Nanobody variants against a rhodanese domain-containing protein

The target is a rhodanese domain-containing protein from Burkholderiales, or possibly one domain of it. The site considered here spans its N-terminal helix, parts of other helices, several loops and a short piece of strand.

Target sequence: MSTEQILSTASQRAQDGQLPYRGAVTPQEAFHLIQGNAAVKLVDVRTKAERDWVGMVQIPADQHLFVQWNLYPEGKSNPQFLEQLKEVAAPGDVLLFLCRSGVRSKHAAKLATENGYANCFDIVEGFEGNKDAAGHRKTVEGWCKAGLPWVGA

Starting nanobody: QVQLVESGGGMVQPGGSLRLSCAASGFTFSIYPMSWVRRAPGKGPEWVSTILPSGNYASYADSVKGRFTISRDNAKNTLYLQMNSLKPEDTALYYCATTILTEYGPETHWGQGTQVTVSS

This is the structural model for those sequences.
Amino acid sequence: MSTEQILSTASQRAQDGQLPYRGAVTPQEAFHLIQGNAAVKLVDVRTKAERDWVGMVQIPADQHLFVQWNLYPEGKSNPQFLEQLKEVAAPGDVLLFLCRSGVRSKHAAKLATENGYANCFDIVEGFEGNKDAAGHRKTVEGWCKAGLPWVGA
Amino acid sequence: QVQLVESGGGMVQPGGSLRLSCAASGFTFSIYPMSWVRRAPGKGPEWVSTILPSGNYASYADSVKGRFTISRDNAKNTLYLQMNSLKPEDTALYYCATTILTEYGPETHWGQGTQVTVSS
Repeated sequence: MSTEQILSTASQRAQDGQLPYRGAVTPQEAFHLIQGNAAVKLVDVRTKAERDWVGMVQIPADQHLFVQWNLYPEGKSNPQFLEQLKEVAAPGDVLLFLCRSGVRSKHAAKLATENGYANCFDIVEGFEGNKDAAGHRKTVEGWCKAGLPWVGA
Repeated sequence: QVQLVESGGGMVQPGGSLRLSCAASGFTFSIYPMSWVRRAPGKGPEWVSTILPSGNYASYADSVKGRFTISRDNAKNTLYLQMNSLKPEDTALYYCATTILTEYGPETHWGQGTQVTVSS
């Protein structure tokens, strides 16, 4: 699948879902873009606790950004999210936002788009994905289920 | 071969209106977001507005919300900026911009800009 095919499909998902950012990508599509383009960045918007105790994606360090969407343990929104994003990402960057299951990443992509980042995508399904019927994550969807590179904690 | 050509700038009194255009060629216009960026004298670039490929969603800098409207016509490969209630602080060189993701990475392309001068 070519870069342009991935971008076209991602934009179609955003149009179909009326999303306020450039596109939505699957974990497999996100990894393809990251591998093919050194300037594409994954922005992990999970909490530091999630990175420390659950694990994280395994991609080149210069493409692996971290800016919390919510603060832990309070769970409140990070009021410095945009300032912190600006410290690590330029407006011309292609940004793929990742969270646990795809909810926070949508909010982050929207806010970044509203502030001049024209090439924001959410990574649908997230790192661990949703729970299955037995309450387990990493079994039905997400970066980990897709068999993409990651490390535990 | 990506070309972006801005037009429609000029001199206008405070409170006036202008409509900028950007003619695009050399890429598949309809699948890329488009932006307006401005550069005031002695200042760095300032993002003004972005419109998504479909034209169904647009975002604006706080300084221009309610006064400026971005739009696109994908059949004509043209981007527009309607500027109303212009103020002296809107004086700047206005560029349209897009980032094309190539096999060698993202490439940001700009036009030559069109000058907007707001003065009494």

Every structure and every effect on binding described here is computed rather than measured. Each candidate is made from the best design so far, called the parent, and compared with it.

The first candidate carries Y57F in CDR2, where the tyrosine rests on target P20 and hydrogen-bonds to target E114. Predicted binding is about the same, and the parent stays. Phenylalanine keeps the proline contact without the bond, suggesting that the hydroxyl adds little.

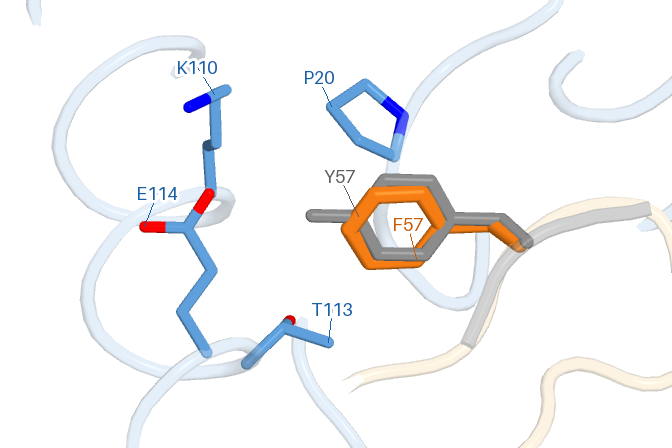
Y57F is shown with the old side chain gray, the new one orange, and target P20, K110, T113 and E114 blue. Only one of the repeated predictions is pictured each time, with dashes for its possible hydrogen bonds; the text goes by what most predictions agree on, which may be fewer bonds.

In CDR1, I31L replaces an isoleucine that touches target E4 and makes a backbone hydrogen bond to target R22. Predicted affinity rises, and this candidate becomes the parent. Leucine keeps those contacts and also reaches target L7 and S8. Branching farther from the backbone probably lets it fit more closely against the N-terminal helix.

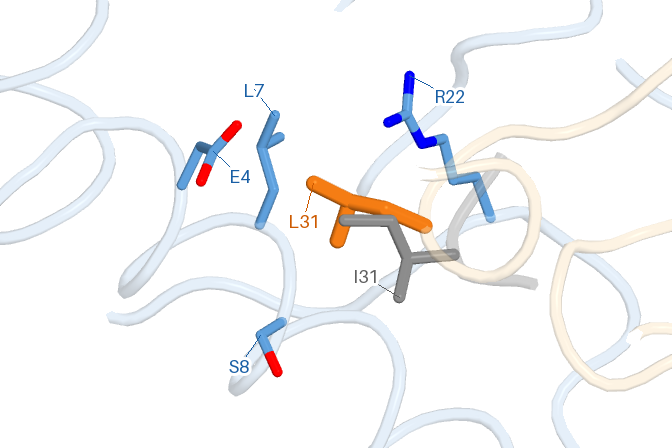
I31L is shown with target E4, L7, S8 and R22.

Y32F in CDR1 comes together with L52G in CDR2. The tyrosine lies against target L7 and R22, and the leucine against target P20, Y21 and R22. The candidate is predicted to bind more weakly and is set aside. No reliable model of the complex emerges. Losing the leucine side chain is a plausible cause, but the two substitutions cannot be separated.

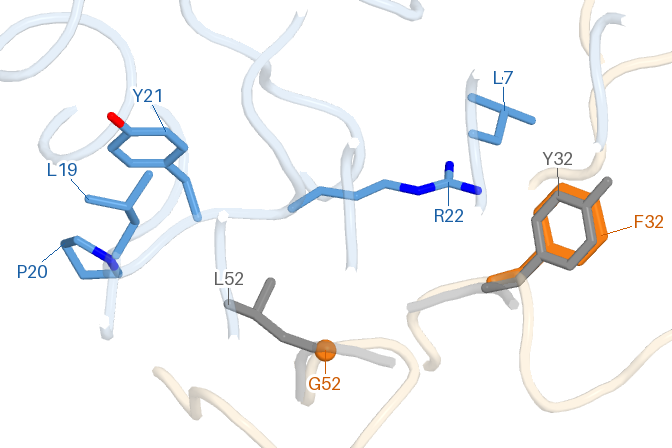
Y32F and L52G are shown with target L7, L19, P20, Y21 and R22.

Y104K changes a CDR3 tyrosine that has no consistent contact with the target. Predicted binding is stronger, and the substitution is carried forward. Lysine finds no lasting partner either, so the contacts do not explain the gain.

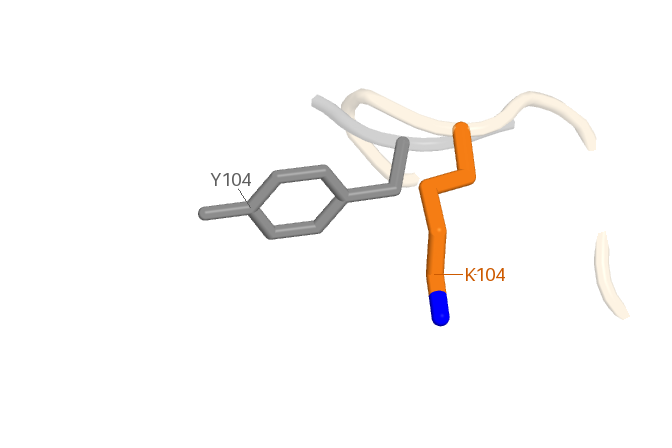
Y104K is shown with no target residue near enough to draw.

S59T adds a methyl group to a CDR2 serine that hydrogen-bonds to the backbone of target T113 and touches target E114. Predicted affinity holds level, and the parent keeps serine. Threonine preserves both interactions and also leans on T113, so either small hydroxyl-bearing residue seems adequate.

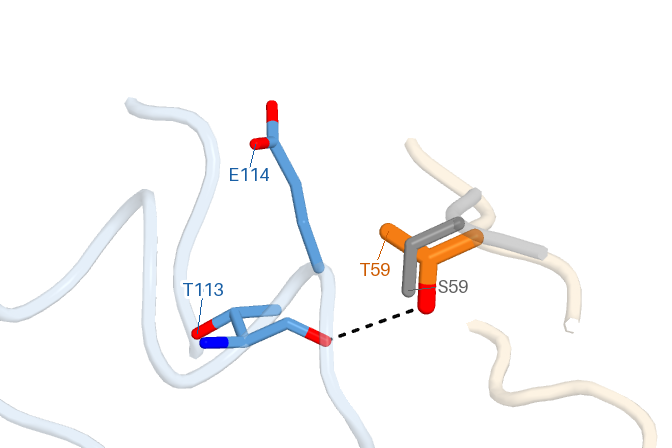
S59T is shown beside target T113 and E114.

In CDR3, L101N replaces a leucine nestled against target T3, L7, N37 and V40. Predicted affinity falls sharply, and leucine is retained. Asparagine touches only target L7 and the nanobody shifts, with binder L31 losing its contacts with target L7 and S8 and its bond to target R22. A polar amide is probably a poor match for this largely nonpolar patch, which may help position the whole binder.

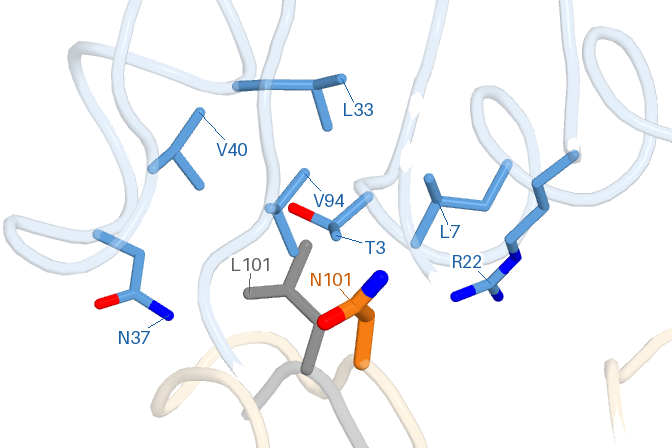
L101N is shown among target T3, L7, N37, V40 and V94.

L52H puts histidine in place of the CDR2 leucine, which in this parent lies on target Y21 and R22. The substitution is expected to reduce affinity greatly and is not kept. The nanobody cannot be placed with confidence, so its new contacts are unknown. Together with the earlier glycine candidate, this suggests that the target loop favors an aliphatic side chain of about leucine's size.

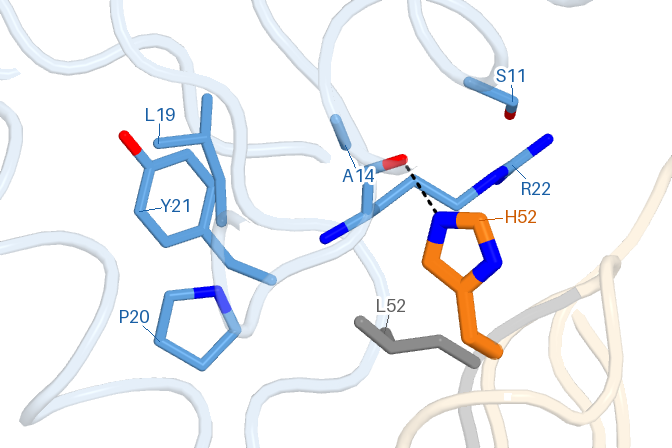
L52H is shown with target S11, A14, L19, P20, Y21 and R22.

L31Y in CDR1 is paired with G105Y in CDR3. The leucine touches target L7 and S8 and bonds through its backbone to target R22, while the glycine only grazes target N37. Predicted binding is essentially unchanged, and the parent stands. Binder Y31 keeps the bond but lies against target E4, binder Y105 still only brushes N37, and binder L101 gains contact with target V94. The substitutions may each be neutral or may offset one another.

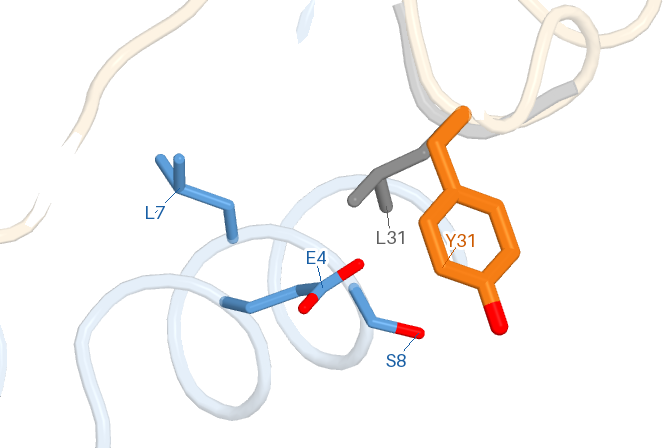
L31Y is shown beside target E4, L7 and S8.

Y32N exchanges the CDR1 tyrosine resting on target R22 for a small amide. The candidate is predicted to bind about as tightly as the parent, which is retained. Asparagine hydrogen-bonds to R22, while binder L31 loses touch with target L7 and binder L52 with R22. The new bond may simply compensate for lost packing.

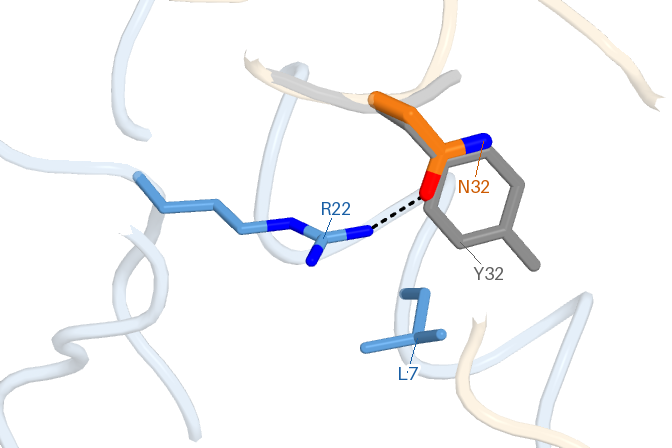
Y32N is shown with target L7 and R22.

P106A removes a CDR3 proline that sits against target A39. Predicted binding is much stronger, making this the new parent. Alanine hardly reaches A39 and binder Y32 loses contact with target R22, but the backbone of binder G105 now hydrogen-bonds to target N37. Proline restricts backbone geometry, so its removal probably lets the loop settle where that bond can form.

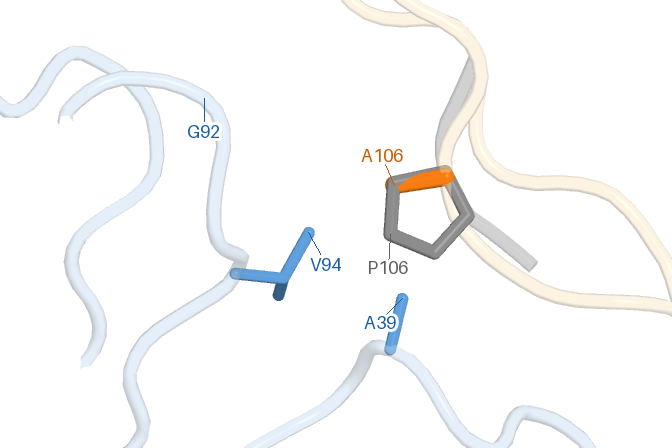
P106A is shown with target A39, G92 and V94.

L101I and G105T are made together in CDR3. The leucine contacts target T3, L7, N37, V40 and V94, and the glycine makes the backbone bond to N37. This candidate is predicted to bind more tightly, and both substitutions pass into the parent. Isoleucine rests on target L7 and V94, and threonine keeps the backbone bond. Binder E103 gains hydrogen bonds to the side chain and backbone of target T3, and binder Y32 returns to target R22. The beta-branched residues may steady the loop, though neither can be credited alone.

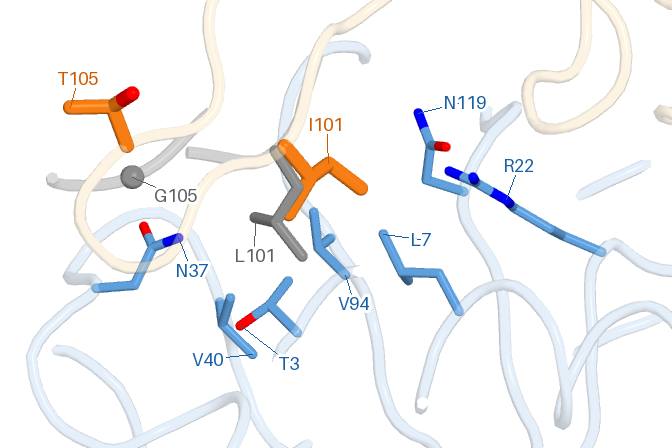
L101I and G105T are shown with target T3, L7, R22, N37, V40 and V94.

S54L enlarges a CDR2 serine that touches target Q15. Predicted affinity scarcely moves, so serine stays. Leucine reaches target S11 as well as Q15, and binder N56 also meets Q15, while binder Y32 loses target R22. Extra packing along this part of the helix appears to bring no net benefit.

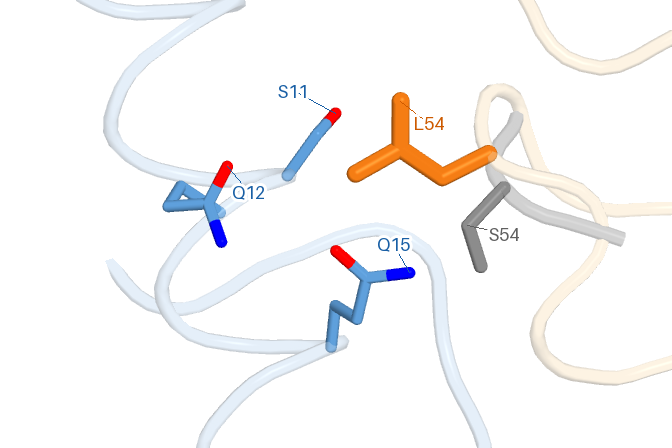
S54L is shown beside target S11, Q12 and Q15.

E103N replaces the CDR3 glutamate that lies against target T3 and hydrogen-bonds to its backbone, its side chain and target H32. Predicted binding is comparable, and the parent is unchanged. Asparagine makes only glancing contact with target T3, Q35, G36 and N37. The glutamate's bonds may be worth little because water can satisfy the same groups.

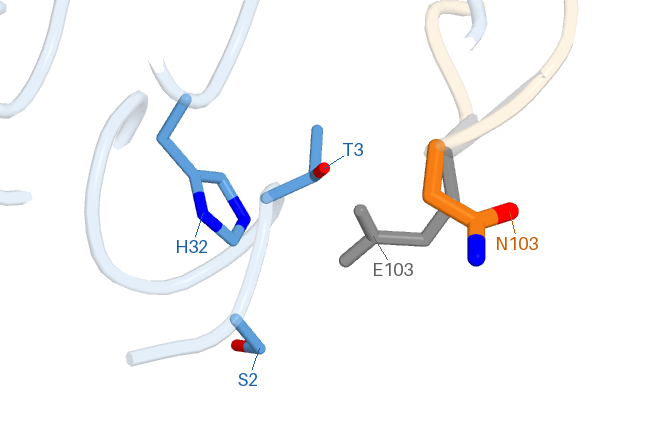
E103N is shown with target S2, T3 and H32.

In CDR1, P33S replaces a proline in contact with target R22 and A118. The substitution is expected to leave affinity much as it is and is not adopted. Serine gives up R22 but stays against A118 and hydrogen-bonds to its backbone, while binder P53 picks up contact with R22. These changes seem to balance.

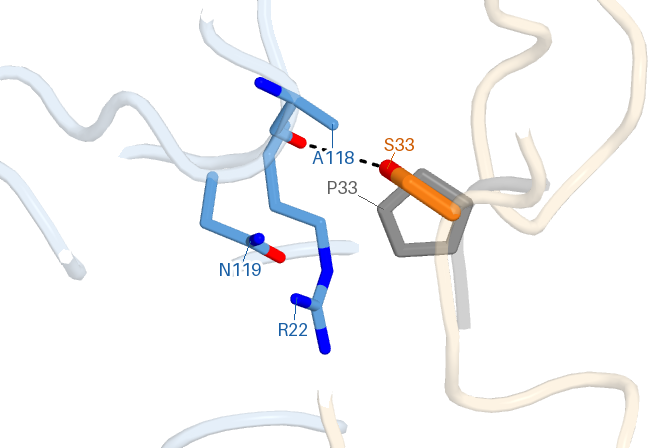
P33S is shown with target R22, A118 and N119.

T50F introduces an aromatic ring where a CDR2 threonine meets target A118. Predicted affinity falls, and threonine remains. Phenylalanine spreads over target T113, G116, Y117 and A118, and its neighbors adjust. Binder Y57 gains contact with target T113 and binder S59 bonds to the backbone of target E114, but E114 loses its contact with binder W47 and its bond to Y57. Since Y57F shows that this bond can be spared, crowding by the ring is the likelier explanation.

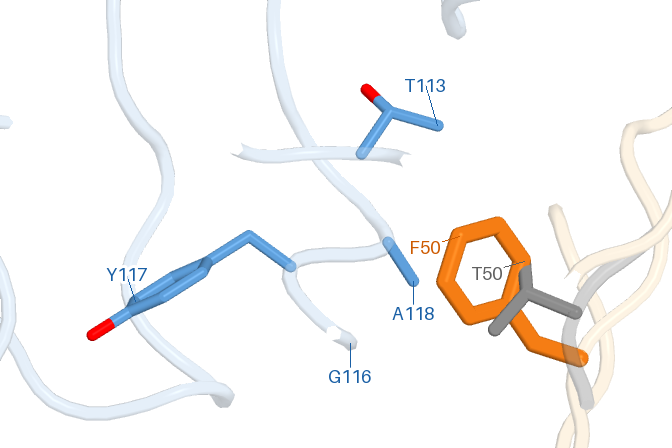
T50F is shown against target T113, G116, Y117 and A118.

E103D shortens the CDR3 glutamate bonded to target T3 and H32 while preserving its charge. Predicted affinity is similar, and the parent keeps glutamate. Aspartate bonds only to the side chain of T3, again suggesting that the fuller network is dispensable.

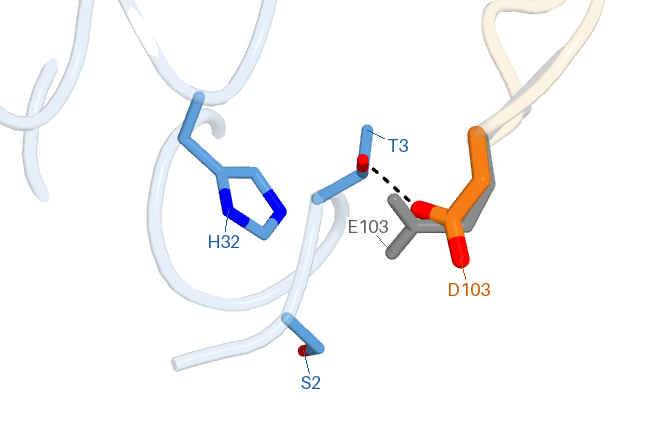
E103D is shown with target S2, T3 and H32.

N56G removes the side chain of a CDR2 asparagine that only skims target Q15. There is no appreciable change in predicted binding, and the substitution is left behind. Glycine has no persistent target contact, as fits a position at the margin of the interface.

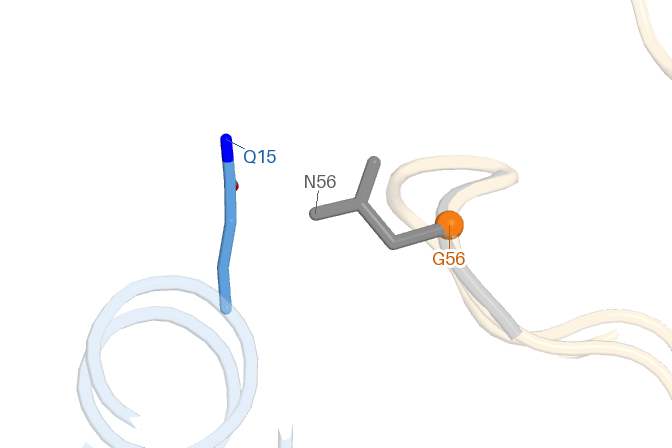
N56G is shown near target Q15.

E103Y and K104Y place adjacent tyrosines in CDR3, where the glutamate bonds to target T3 and H32 and the lysine lightly touches target G36 and N37. The candidate is predicted to bind about as well as the parent and does not replace it. Binder Y103 lies against target H32 and G36, while binder Y104 stays as peripheral as the lysine. Ring packing may stand in for the hydrogen bonds, or both positions may simply be permissive in this parent.

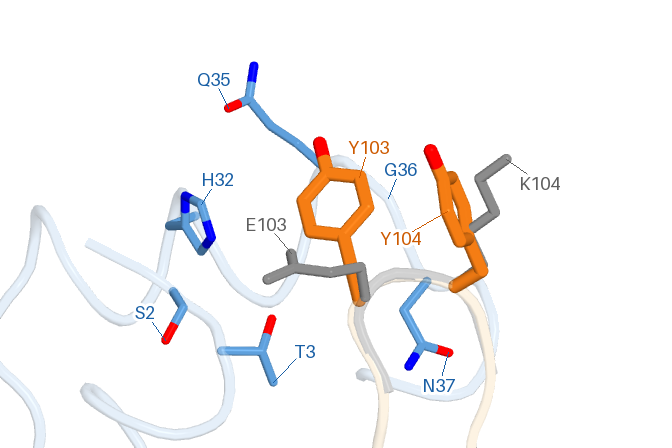
E103Y and K104Y are shown with target T3, H32, Q35, G36 and N37.

The highest-ranked design carries I31L, L101I, Y104K, G105T and P106A. Its predicted binding is far stronger than that of the starting nanobody, and its interface is modelled with confidence.

Final sequence: QVQLVESGGGMVQPGGSLRLSCAASGFTFSLYPMSWVRRAPGKGPEWVSTILPSGNYASYADSVKGRFTISRDNAKNTLYLQMNSLKPEDTALYYCATTIITEKTAETHWGQGTQVTVSS

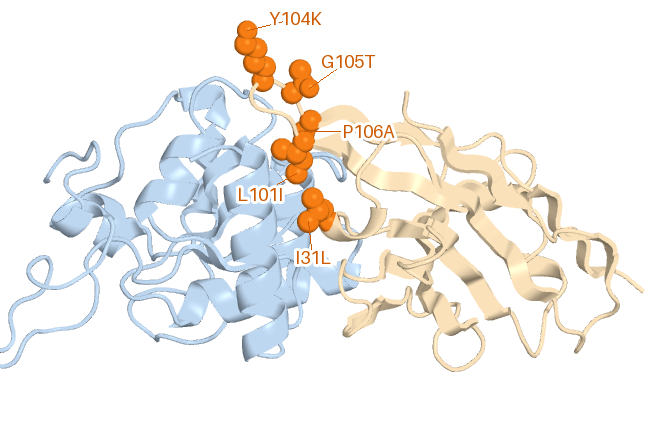
The final complex is shown with the target pale blue, the binder pale orange and the side chains that differ from the start as orange spheres.

Against this target, the predictions favor aliphatic side chains at two binder positions: isoleucine or leucine at 101, against target L7 and V94, and leucine at 52, against target Y21 and R22. Leucine is preferred to isoleucine at binder position 31, where the side chain meets the N-terminal helix and the backbone bonds to target R22. The favored CDR3 has alanine at 106 and offers the backbone of residues 102 and 105 to target N37. Lysine at binder position 104 outranks tyrosine as a single substitution, for no evident structural reason.

Around target T113 to A118, the models favor a compact residue such as threonine at binder position 50, alongside framework W47 and a serine or threonine at 59. Binder positions 32, 33, 54, 56, 57 and 103 accept the single substitutions tried, and gaining or losing a side-chain hydrogen bond among them does little to predicted affinity. The choices to avoid in the binder, by these predictions, are a polar amide at 101, histidine and possibly glycine at 52, a bulky ring at 50 and proline at 106.